# Fitting an antibody to an acyl-CoA thioesterase

The starting design is an antibody Fv that sits across a patch of strands, loops and helix on an acyl-CoA thioesterase from Chitinophagaceae. Every structure and binding outcome described here is a computational prediction, not a measurement.

Target sequence: MGRFEQLITVTEAHCDALQHVNNVVYVQWLQDIAAAHWNSKVPADINASVVWMLRKWEIEYKAQAFPDDVLRIDTWTGNHSAVTWDRHFTITRVVDNQTILTATSVWILIDQQIGKPKRIDEAILNVLA

Starting design: VH: QVQLQESGPGLVKPSETLSLTCTVSGFSINKNLWHWVRQAPGKGLEWLGVILGSVWTEYNTPFTSRLTISVDTSKNQFSLKLSSVTAADTAVYYCARLSSRDPDHWGQGTLVTVSS VL: EIVLTQSPDFQSVTPKEKVTITCRASQSVGKALHWYQQKPDQSPKLLIKHASNLESGIPSRFSGSGSGTDFTLTINSLEAEDAATYYCQQRYEYPHTFGQGTKLEIK

Co-folded model of the target and the binder:
């Protein structure tokens, strides 16, 4: 299955007054890696014709991350329906392998010209195969 | 206790590569962020870059094309290489462990002079 | 990159007096502003983390305040041993940067 990962270094810019990564910052990182994964594989013609719209997040915060932590974000796709595709995430602290966060998101495929849901066909599924 | 010690040549010719090593005791090199900072004579402190193990580095913008920071885990050391040096690279070079949550640890510093 | 500007560059001071050094950041750094002391031929020594948190072993005459863009280091009753150069540093984002330094000398 298509897996994708990135490293992120936590700085004080990412943190709230308690010196923990702000929970909203995690959501931004999850959206960024999902986009990076898709953009790393998608042919230009497909990318011009469709866009992914977020329907749902399920996020479990398991541990705190702090300034100077280096995190690995892993993402992969799960089950799909006619117009939706599940995406899964983990965030892990590199130095001790502590799981920081797990997440699942549901994305709707949208025809970019019409602005309506589009059926996920084999061409779409094969982008991340 | 924790100690950092810089070592390397004190004199480097222009256009050559400045190479320094920091030997670390008391901490594992792989589990910490390690920094290089320099200070030209009579001038202020200048942050050069940081490394975590062999997986991640960040360099100050002016140095991205000339600076390499690396780790040798077998010797518990990390190193700096600065290529194409000029007299402007004459400075005291410090290795350091800088942490938002833990106390600082700094080496004693080593002067490197770039001169013909 | 975030530029830190200190004021003054130099100050000649009398023992027992209160000394104030300022640091201004070119953009907000929240509380991610740290203060160092450096004596001649020595490594920098961390005094204050996170704008106001005094490091262990640092005399209580040192204090820090501020957030965002404007920060102050205060020495409430100057001792002769406090003659040094003082630097602010931001760790809000990479690259980390230092102020240009403030040199204090004893009259």
């Amino acid at each position: 299955m298509g897996r994708f990962e990135q490293l992120i270094t936590v700085t004080e810019a990412h943190c709230d007054a308690l010196q923990h990564v702000n929970n909203v910052v995690y959501v931004q990182w999850l959206q960024d890696i999902a986009a990076a994964h898709w953009n790393s594989k998608v042919p230009a013609d497909i990318n011009a014709s469709v866009v992914w719209m977020l329907r749902k997040w399920e996020i479990e915060y398991k541990a705190q991350a702090f300034p100077d932590d280096v995190l690995r974000i892993d993402t992969w796709t799960g089950n799909h329906s006619a117009v939706t595709w599940d995406r899964h995430f983990t965030i892990t602290r590199v130095v001790d392998n502590q799981t920081i966060l797990t997440a699942t998101s549901v994305w709707i495929l949208i025809d970019q010209q019409i602005g309506k849901p589009k059926r996920i066909d084999e061409a779409i599924l094969n982008v991340l195969a | 206790q924790v100690q950092l010690q810089e070592s390397g040549p004190g004199l480097v010719k222009p256009s050559e590569t400045l190479s320094l090593t920091c030997t670390v005791s008391g901490f594992s090199i792989n589990k910490n962020l390690w920094h290089w900072v320099r200070q030209a004579p009579g001038k202020g402190l200048e942050w050069l870059g940081v490394i975590l193990g062999s997986v991640w580095t960040e360099y100050n913008t002016p140095f991205t094309s000339r600076l390499t920071i690396s780790v040798d885990t077998s010797k518990n050391q990390f190193s700096l290489k600065l290529s194409s040096v000029t007299a402007a690279d004459t400075a005291v070079y410090y290795c350091a462990r800088l942490s938002s949550r833990d106390p600082d640890h700094w080496g004693q510093g080593t002067l490197v002079t770039v001169s013909s | 990159e975030i530029v830190l500007t200190q004021s003054p560059d130099f100050q000649s001071v009398t023992p027992k007096e209160k000394v104030t050094i300022t640091c201004r950041a070119s953009q907000s750094v929240g509380k991610a502003l740290h203060w160092y002391q450096q004596k001649p031929d020595q490594s920098p020594k961390l005094l204050i983390k996170h704008a106001s948190n005094l490091e262990s072993g640092i005399p209580s005459r040192f204090s820090g305040s501020g957030s965002g863009t404007d920060f102050t280091l205060t020495i409430n009753s100057l001792e002769a041993e406090d003659a040094a150069t003082y630097y602010c540093q931001q760790r809000y984002e990479y690259p980390h940067t230092f102020g240009q330094g403030t040199k204090l000398e004893i009259k």

Numbering runs sequentially along each chain, without an antibody scheme. Binder residues are labelled VH or VL, and unlabelled residues belong to the target.

VH Leu33 rests against Asp68, while VH Ser100 touches Pro67 and hydrogen-bonds to Asp68 through its backbone. VH Leu52 meets Val70, VH Trp56 covers Thr9, VH Arg101 lies against Phe66, and VH Lys31 hydrogen-bonds to the backbone of Val95.

The light chain gathers around Glu12, which touches VL Ala32 and hydrogen-bonds to VL His34 and VL His50. VL Tyr92 leans on Ala13, its backbone bonding to Thr11 and to the backbone of Ala13. VL Tyr94 sits against Thr9 and Thr11.

## CDR-H1, CDR-H3 and the surface around Asp68

The first design combines VH K31F, VH L33H and VL Y92R, and its predicted affinity falls. The original residues engage Val95, Asp68, Thr11 and Ala13, but the variant has no reliable placement on the target. Phenylalanine lacks lysine's hydrogen-bonding group, histidine is more polar than leucine, and arginine replaces a ring with a flexible, charged chain. Any of these could matter. The starting design remains the current lead.

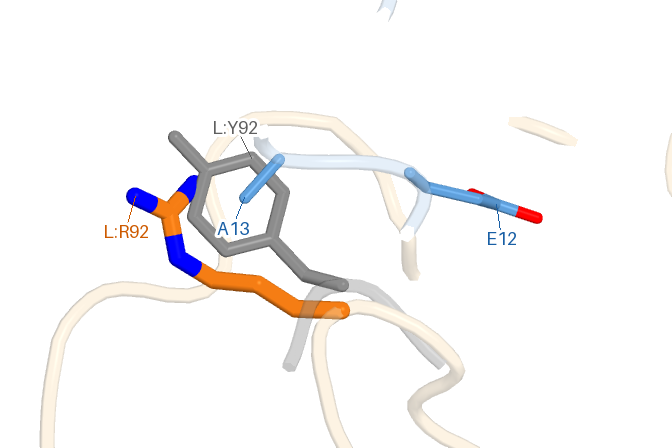
VL Y92R beside Glu12 and Ala13, with the old side chain in gray, the new one in orange and target residues in blue. Throughout, dashed lines are the polar contacts of just the one model drawn; the text follows the consensus of the predictions, so the two can differ.

With VH S100T, the binder is predicted to hold the target about as firmly. Threonine keeps serine's contacts with Pro67 and Asp68 and adds a hydrogen bond to Asp68. Elsewhere, VL His34 loses its bond to Glu12, so gain and loss may cancel. The edit is not kept.

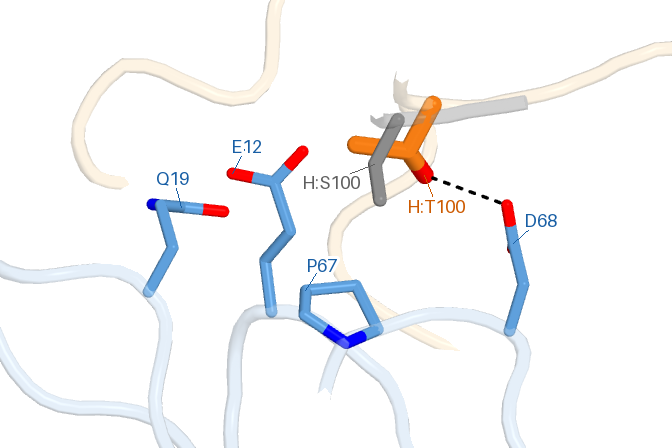
VH S100T with Glu12, Gln19, Pro67 and Asp68.

Should the binder carry VH S100K instead, its affinity is expected to fall. Lysine looks like a natural partner for Asp68, yet serine's contacts give way to an uncertain pose. Since threonine is tolerated, this spot may suit a small side chain better than a long, charged one. Serine stays.

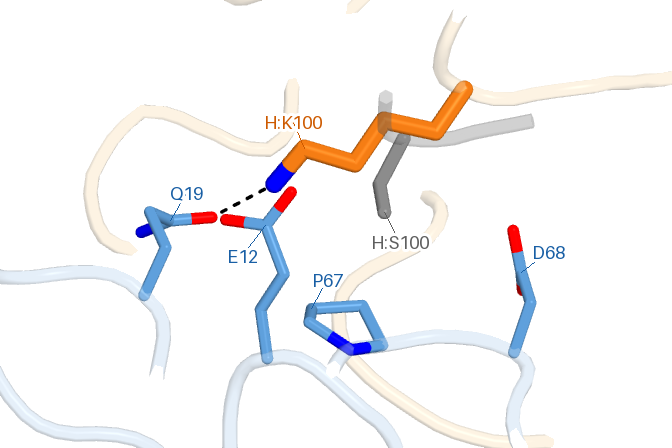
VH S100K with Glu12, Gln19, Pro67 and Asp68.

The next design modifies CDR-H3 through VH L98R, and computed affinity holds roughly steady. Leucine only grazes Asp68, and arginine does the same. The added charge finds no salt bridge, which may be why little changes. The current lead stands.

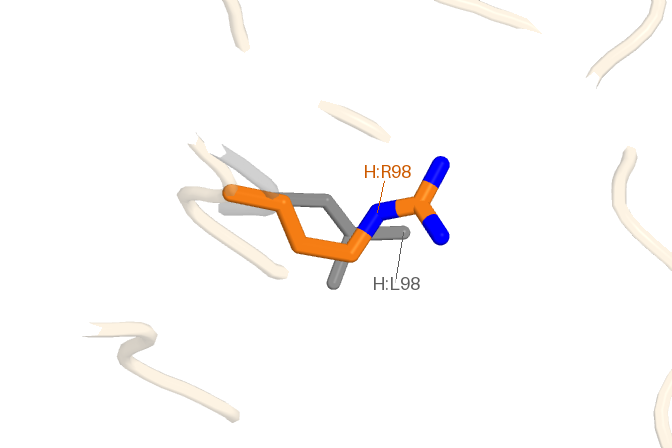
VH L98R, with no target residue close enough to draw.

With VH L33K, the modelled binder holds the target less firmly. Leucine rests against Asp68, whereas the lysine variant cannot be placed with confidence. Being near an acid does not guarantee a salt bridge, and leucine's compact, branched shape may matter more here than charge. The edit is dropped.

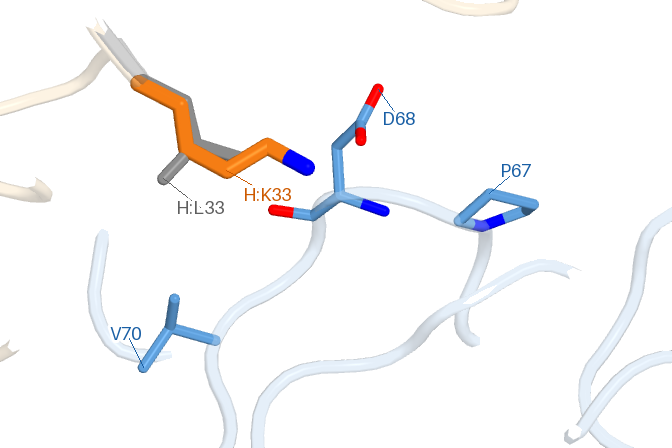
VH L33K laid onto the earlier design's pose, beside Pro67, Asp68 and Val70.

Should the binder carry VH L33Y, VL H34Y and VL R91A, its predicted affinity will drop. These edits replace the leucine against Asp68, a histidine bonded to Glu12, and an arginine that skims Thr11 and Glu12. No dependable pose emerges. The tyrosines might crowd the interface, or alanine might leave CDR-L3 less supported, but the effects cannot be separated. None is kept.

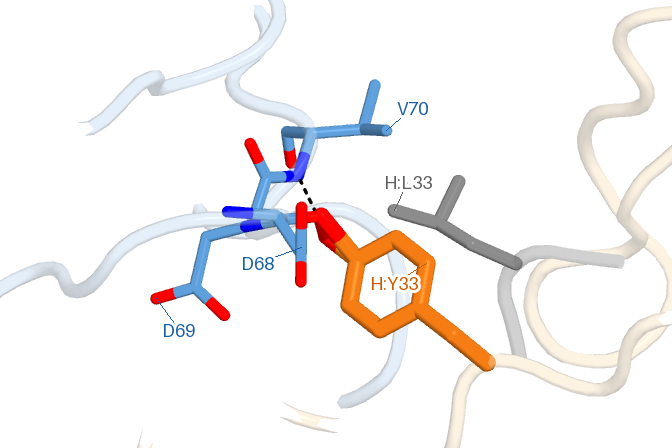
VH L33Y beside Asp68, Asp69 and Val70.

## CDR-L3 and the rim near Val95

The edit VL E93L alters CDR-L3, and computed affinity declines. Glutamate only brushes Thr11, yet with leucine the binder's position becomes uncertain. So faint a contact does not explain the result. The current lead keeps its glutamate.

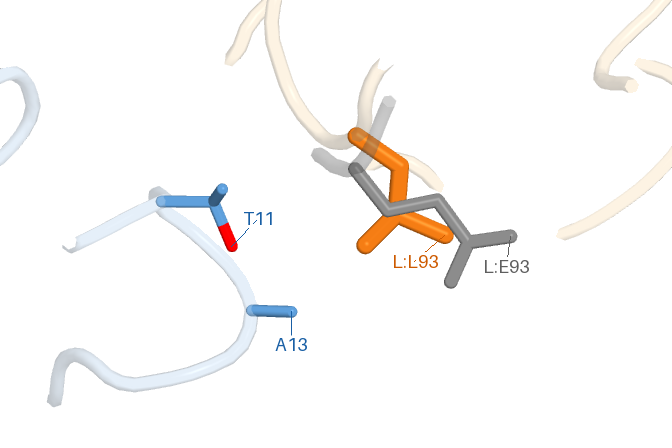
VL E93L beside Thr11 and Ala13.

With VH V55F in CDR-H2, the predicted hold is about as firm as before. Valine hardly reaches Leu7, while phenylalanine settles against Val94 and Val95, and VH Trp56 gains contact with Val70. A ring suits these nonpolar valines, but the extra contact brings no clear advantage, and the edit is left behind.

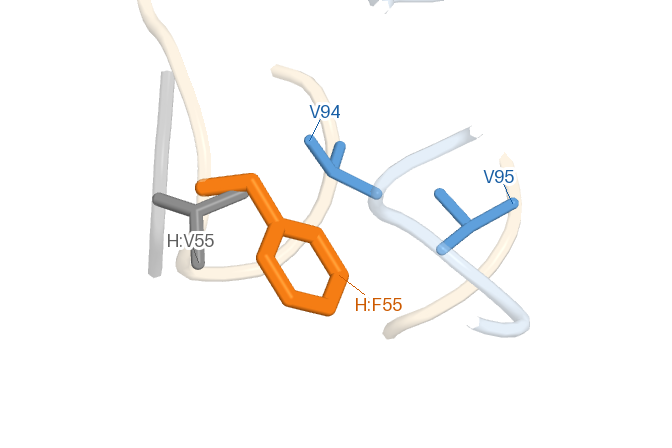
VH V55F beside Val94 and Val95, with the old binder laid onto the new pose.

Should the design combine VH L33K, VH V55Y and VL A32Y, weaker binding is expected. The old residues touch Asp68, Leu7 (faintly) and Glu12 respectively, and the new ones have no trustworthy placement. VH L33K is unfavorable alone and could account for the loss, so this says little about either tyrosine. The current lead is unchanged.

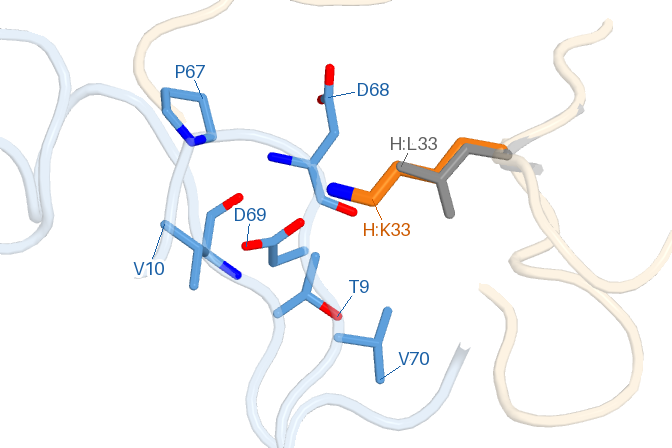
VH L33K laid onto the earlier design's pose, with Thr9, Val10 and Pro67 through Val70.

Another design brings together VH K31G, VH V55E and VL Y92L, and modelled affinity falls. Glycine removes the side chain that bonds to Val95, glutamate puts a charge near nonpolar Leu7, and leucine replaces the ring on Ala13. Each is a plausible cost, but the complex is too uncertain to show new contacts. All are discarded.

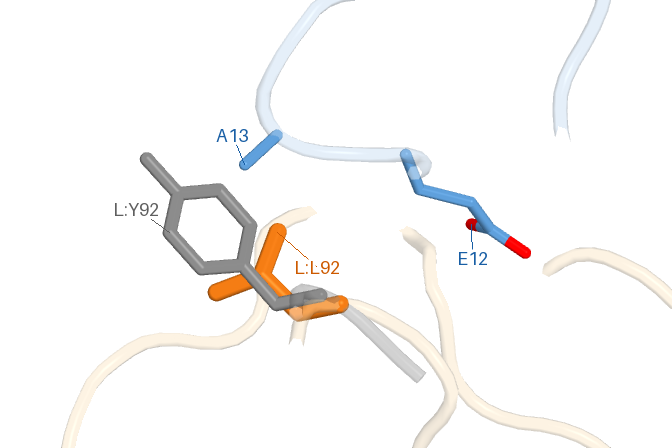
VL Y92L, from the combined design, beside Glu12 and Ala13.

With VL Y92L alone, the binder is predicted to grip less firmly. Tyrosine's hydrogen bonds to Thr11 and Ala13 come from its backbone, so leucine could in principle keep them, yet no convincing pose appears. The flat ring may help seat the loop where those bonds can form. Tyrosine stays in the current lead.

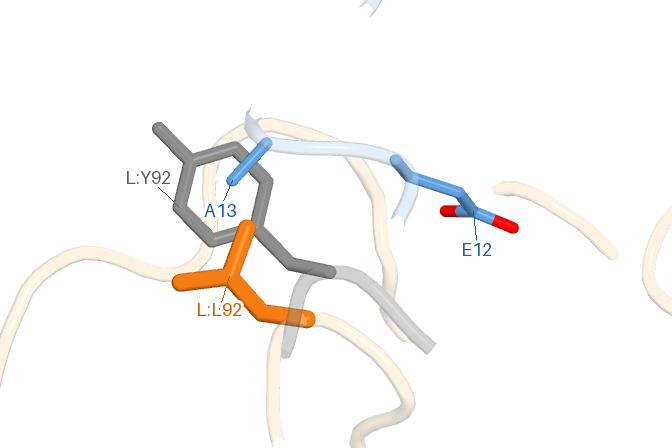
VL Y92L as a single edit, beside Glu12 and Ala13.

Should CDR-H1 carry VH K31Y, computed affinity will decrease. Lysine bonds to the backbone of Val95, while the tyrosine variant finds no well-defined seat. A slender, flexible side chain may fit this rim best, which would also agree with the combined designs carrying phenylalanine or glycine here. Lysine is retained.

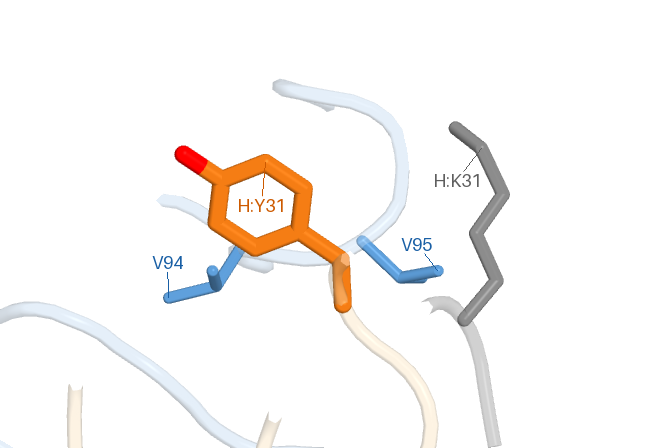
VH K31Y beside Val94 and Val95.

## CDR-H2 and the surrounding loops

Next the binder is modified through VH L52Y, and its predicted affinity rises sharply. Leucine touches Val70, whereas tyrosine spans Val70 and Val94. Elsewhere, VH Leu33 gains contact with Thr9, VH Val55 settles on Leu7, and VH Arg101 forms a salt bridge with Asp69. VH Ser100 gives up its contact with Pro67, and VL His34 its bond to Glu12.

The longer, flat side chain probably covers the valine patch better and helps neighboring loops settle. As the only edit, it earns the credit, and this design becomes the current lead.

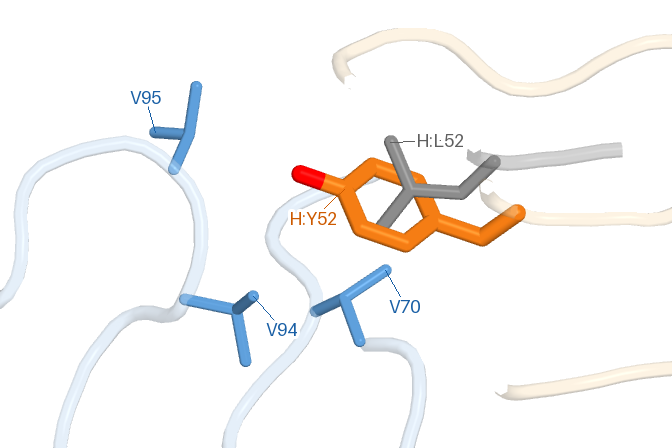
VH L52Y beside Val70, Val94 and Val95.

With VH W34L, VH R101Y and VL Y92W added, the modelled binder holds the target more firmly. VH position 34 makes no steady target contact before or after. VH Tyr101 gives up the Asp69 salt bridge and only skims Gln19, Phe66 and Pro67. VL Trp92 rests on Glu12 and Ala13, as tyrosine does in the current lead, keeping the backbone bonds to Thr11 and Ala13 but losing that to Glu12.

Tryptophan fits the idea that this position prefers a ring, but the contacts do not explain the gain, and no edit can be credited alone. All three join the current lead.

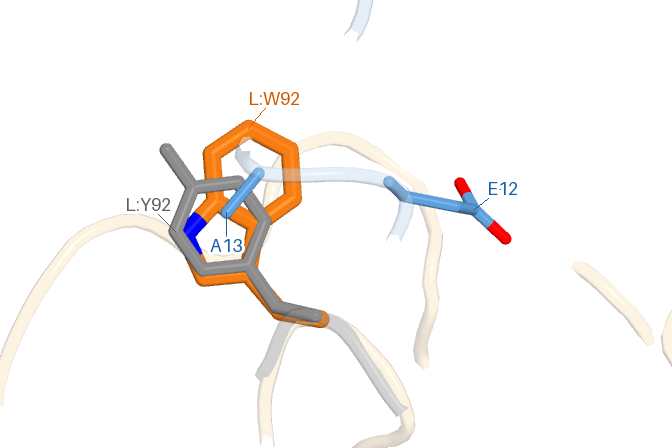
VL Y92W beside Glu12 and Ala13.

Should this lead take on VH K31L, VH L33M and VH Y52W, its affinity is expected to fall steeply. VH Leu31 lies against Val95, as lysine does in the current lead, and VH Met33 keeps leucine's contacts with Thr9 and Asp68. VH Trp52 still covers Val70 and Val94 and also reaches Val95. The contacts offer no explanation. Tryptophan's bulk, methionine's flexibility or the lost charge could each contribute, and the edits are rejected.

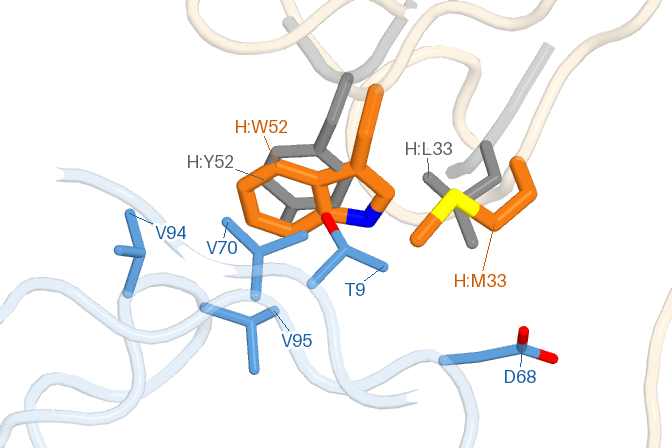
VH Y52W and VH L33M with Thr9, Asp68, Val70, Val94 and Val95.

## The whole interface

The best design overall carries VH W34L, VH L52Y, VH R101Y and VL Y92W. It is predicted to bind far better than the starting design, with moderate confidence in the modelled interface.

Final design: VH: QVQLQESGPGLVKPSETLSLTCTVSGFSINKNLLHWVRQAPGKGLEWLGVIYGSVWTEYNTPFTSRLTISVDTSKNQFSLKLSSVTAADTAVYYCARLSSYDPDHWGQGTLVTVSS VL: EIVLTQSPDFQSVTPKEKVTITCRASQSVGKALHWYQQKPDQSPKLLIKHASNLESGIPSRFSGSGSGTDFTLTINSLEAEDAATYYCQQRWEYPHTFGQGTKLEIK

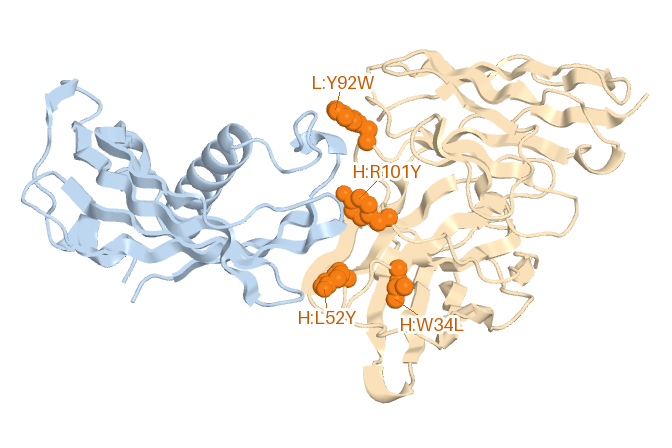
The final complex, with the target in pale blue, the binder in pale orange and side chains that differ from the start as orange spheres.

The predictions favor aromatic side chains at two sites. The clearest is tyrosine at VH 52, across Val70 and Val94. The other is tryptophan or tyrosine at VL 92, against Glu12 and Ala13, with its backbone bonded to Thr11 and Ala13. Around them, VH Val55 and VH Trp56 cover the Leu7 and Thr9 strand, VL Tyr94 meets Thr11, and VL Ala32 and VL His50 engage Glu12.

They also favor keeping lysine at VH 31, leucine at VH 33 and a small hydroxyl side chain at VH 100. They argue against lysine at VH 33 or VH 100, despite the nearby Asp68, and against tyrosine at VH 31 or leucine at VL 92 or VL 93. On this surface, a well-fitted shape appears to count for more than an opposite charge or extra contact alone.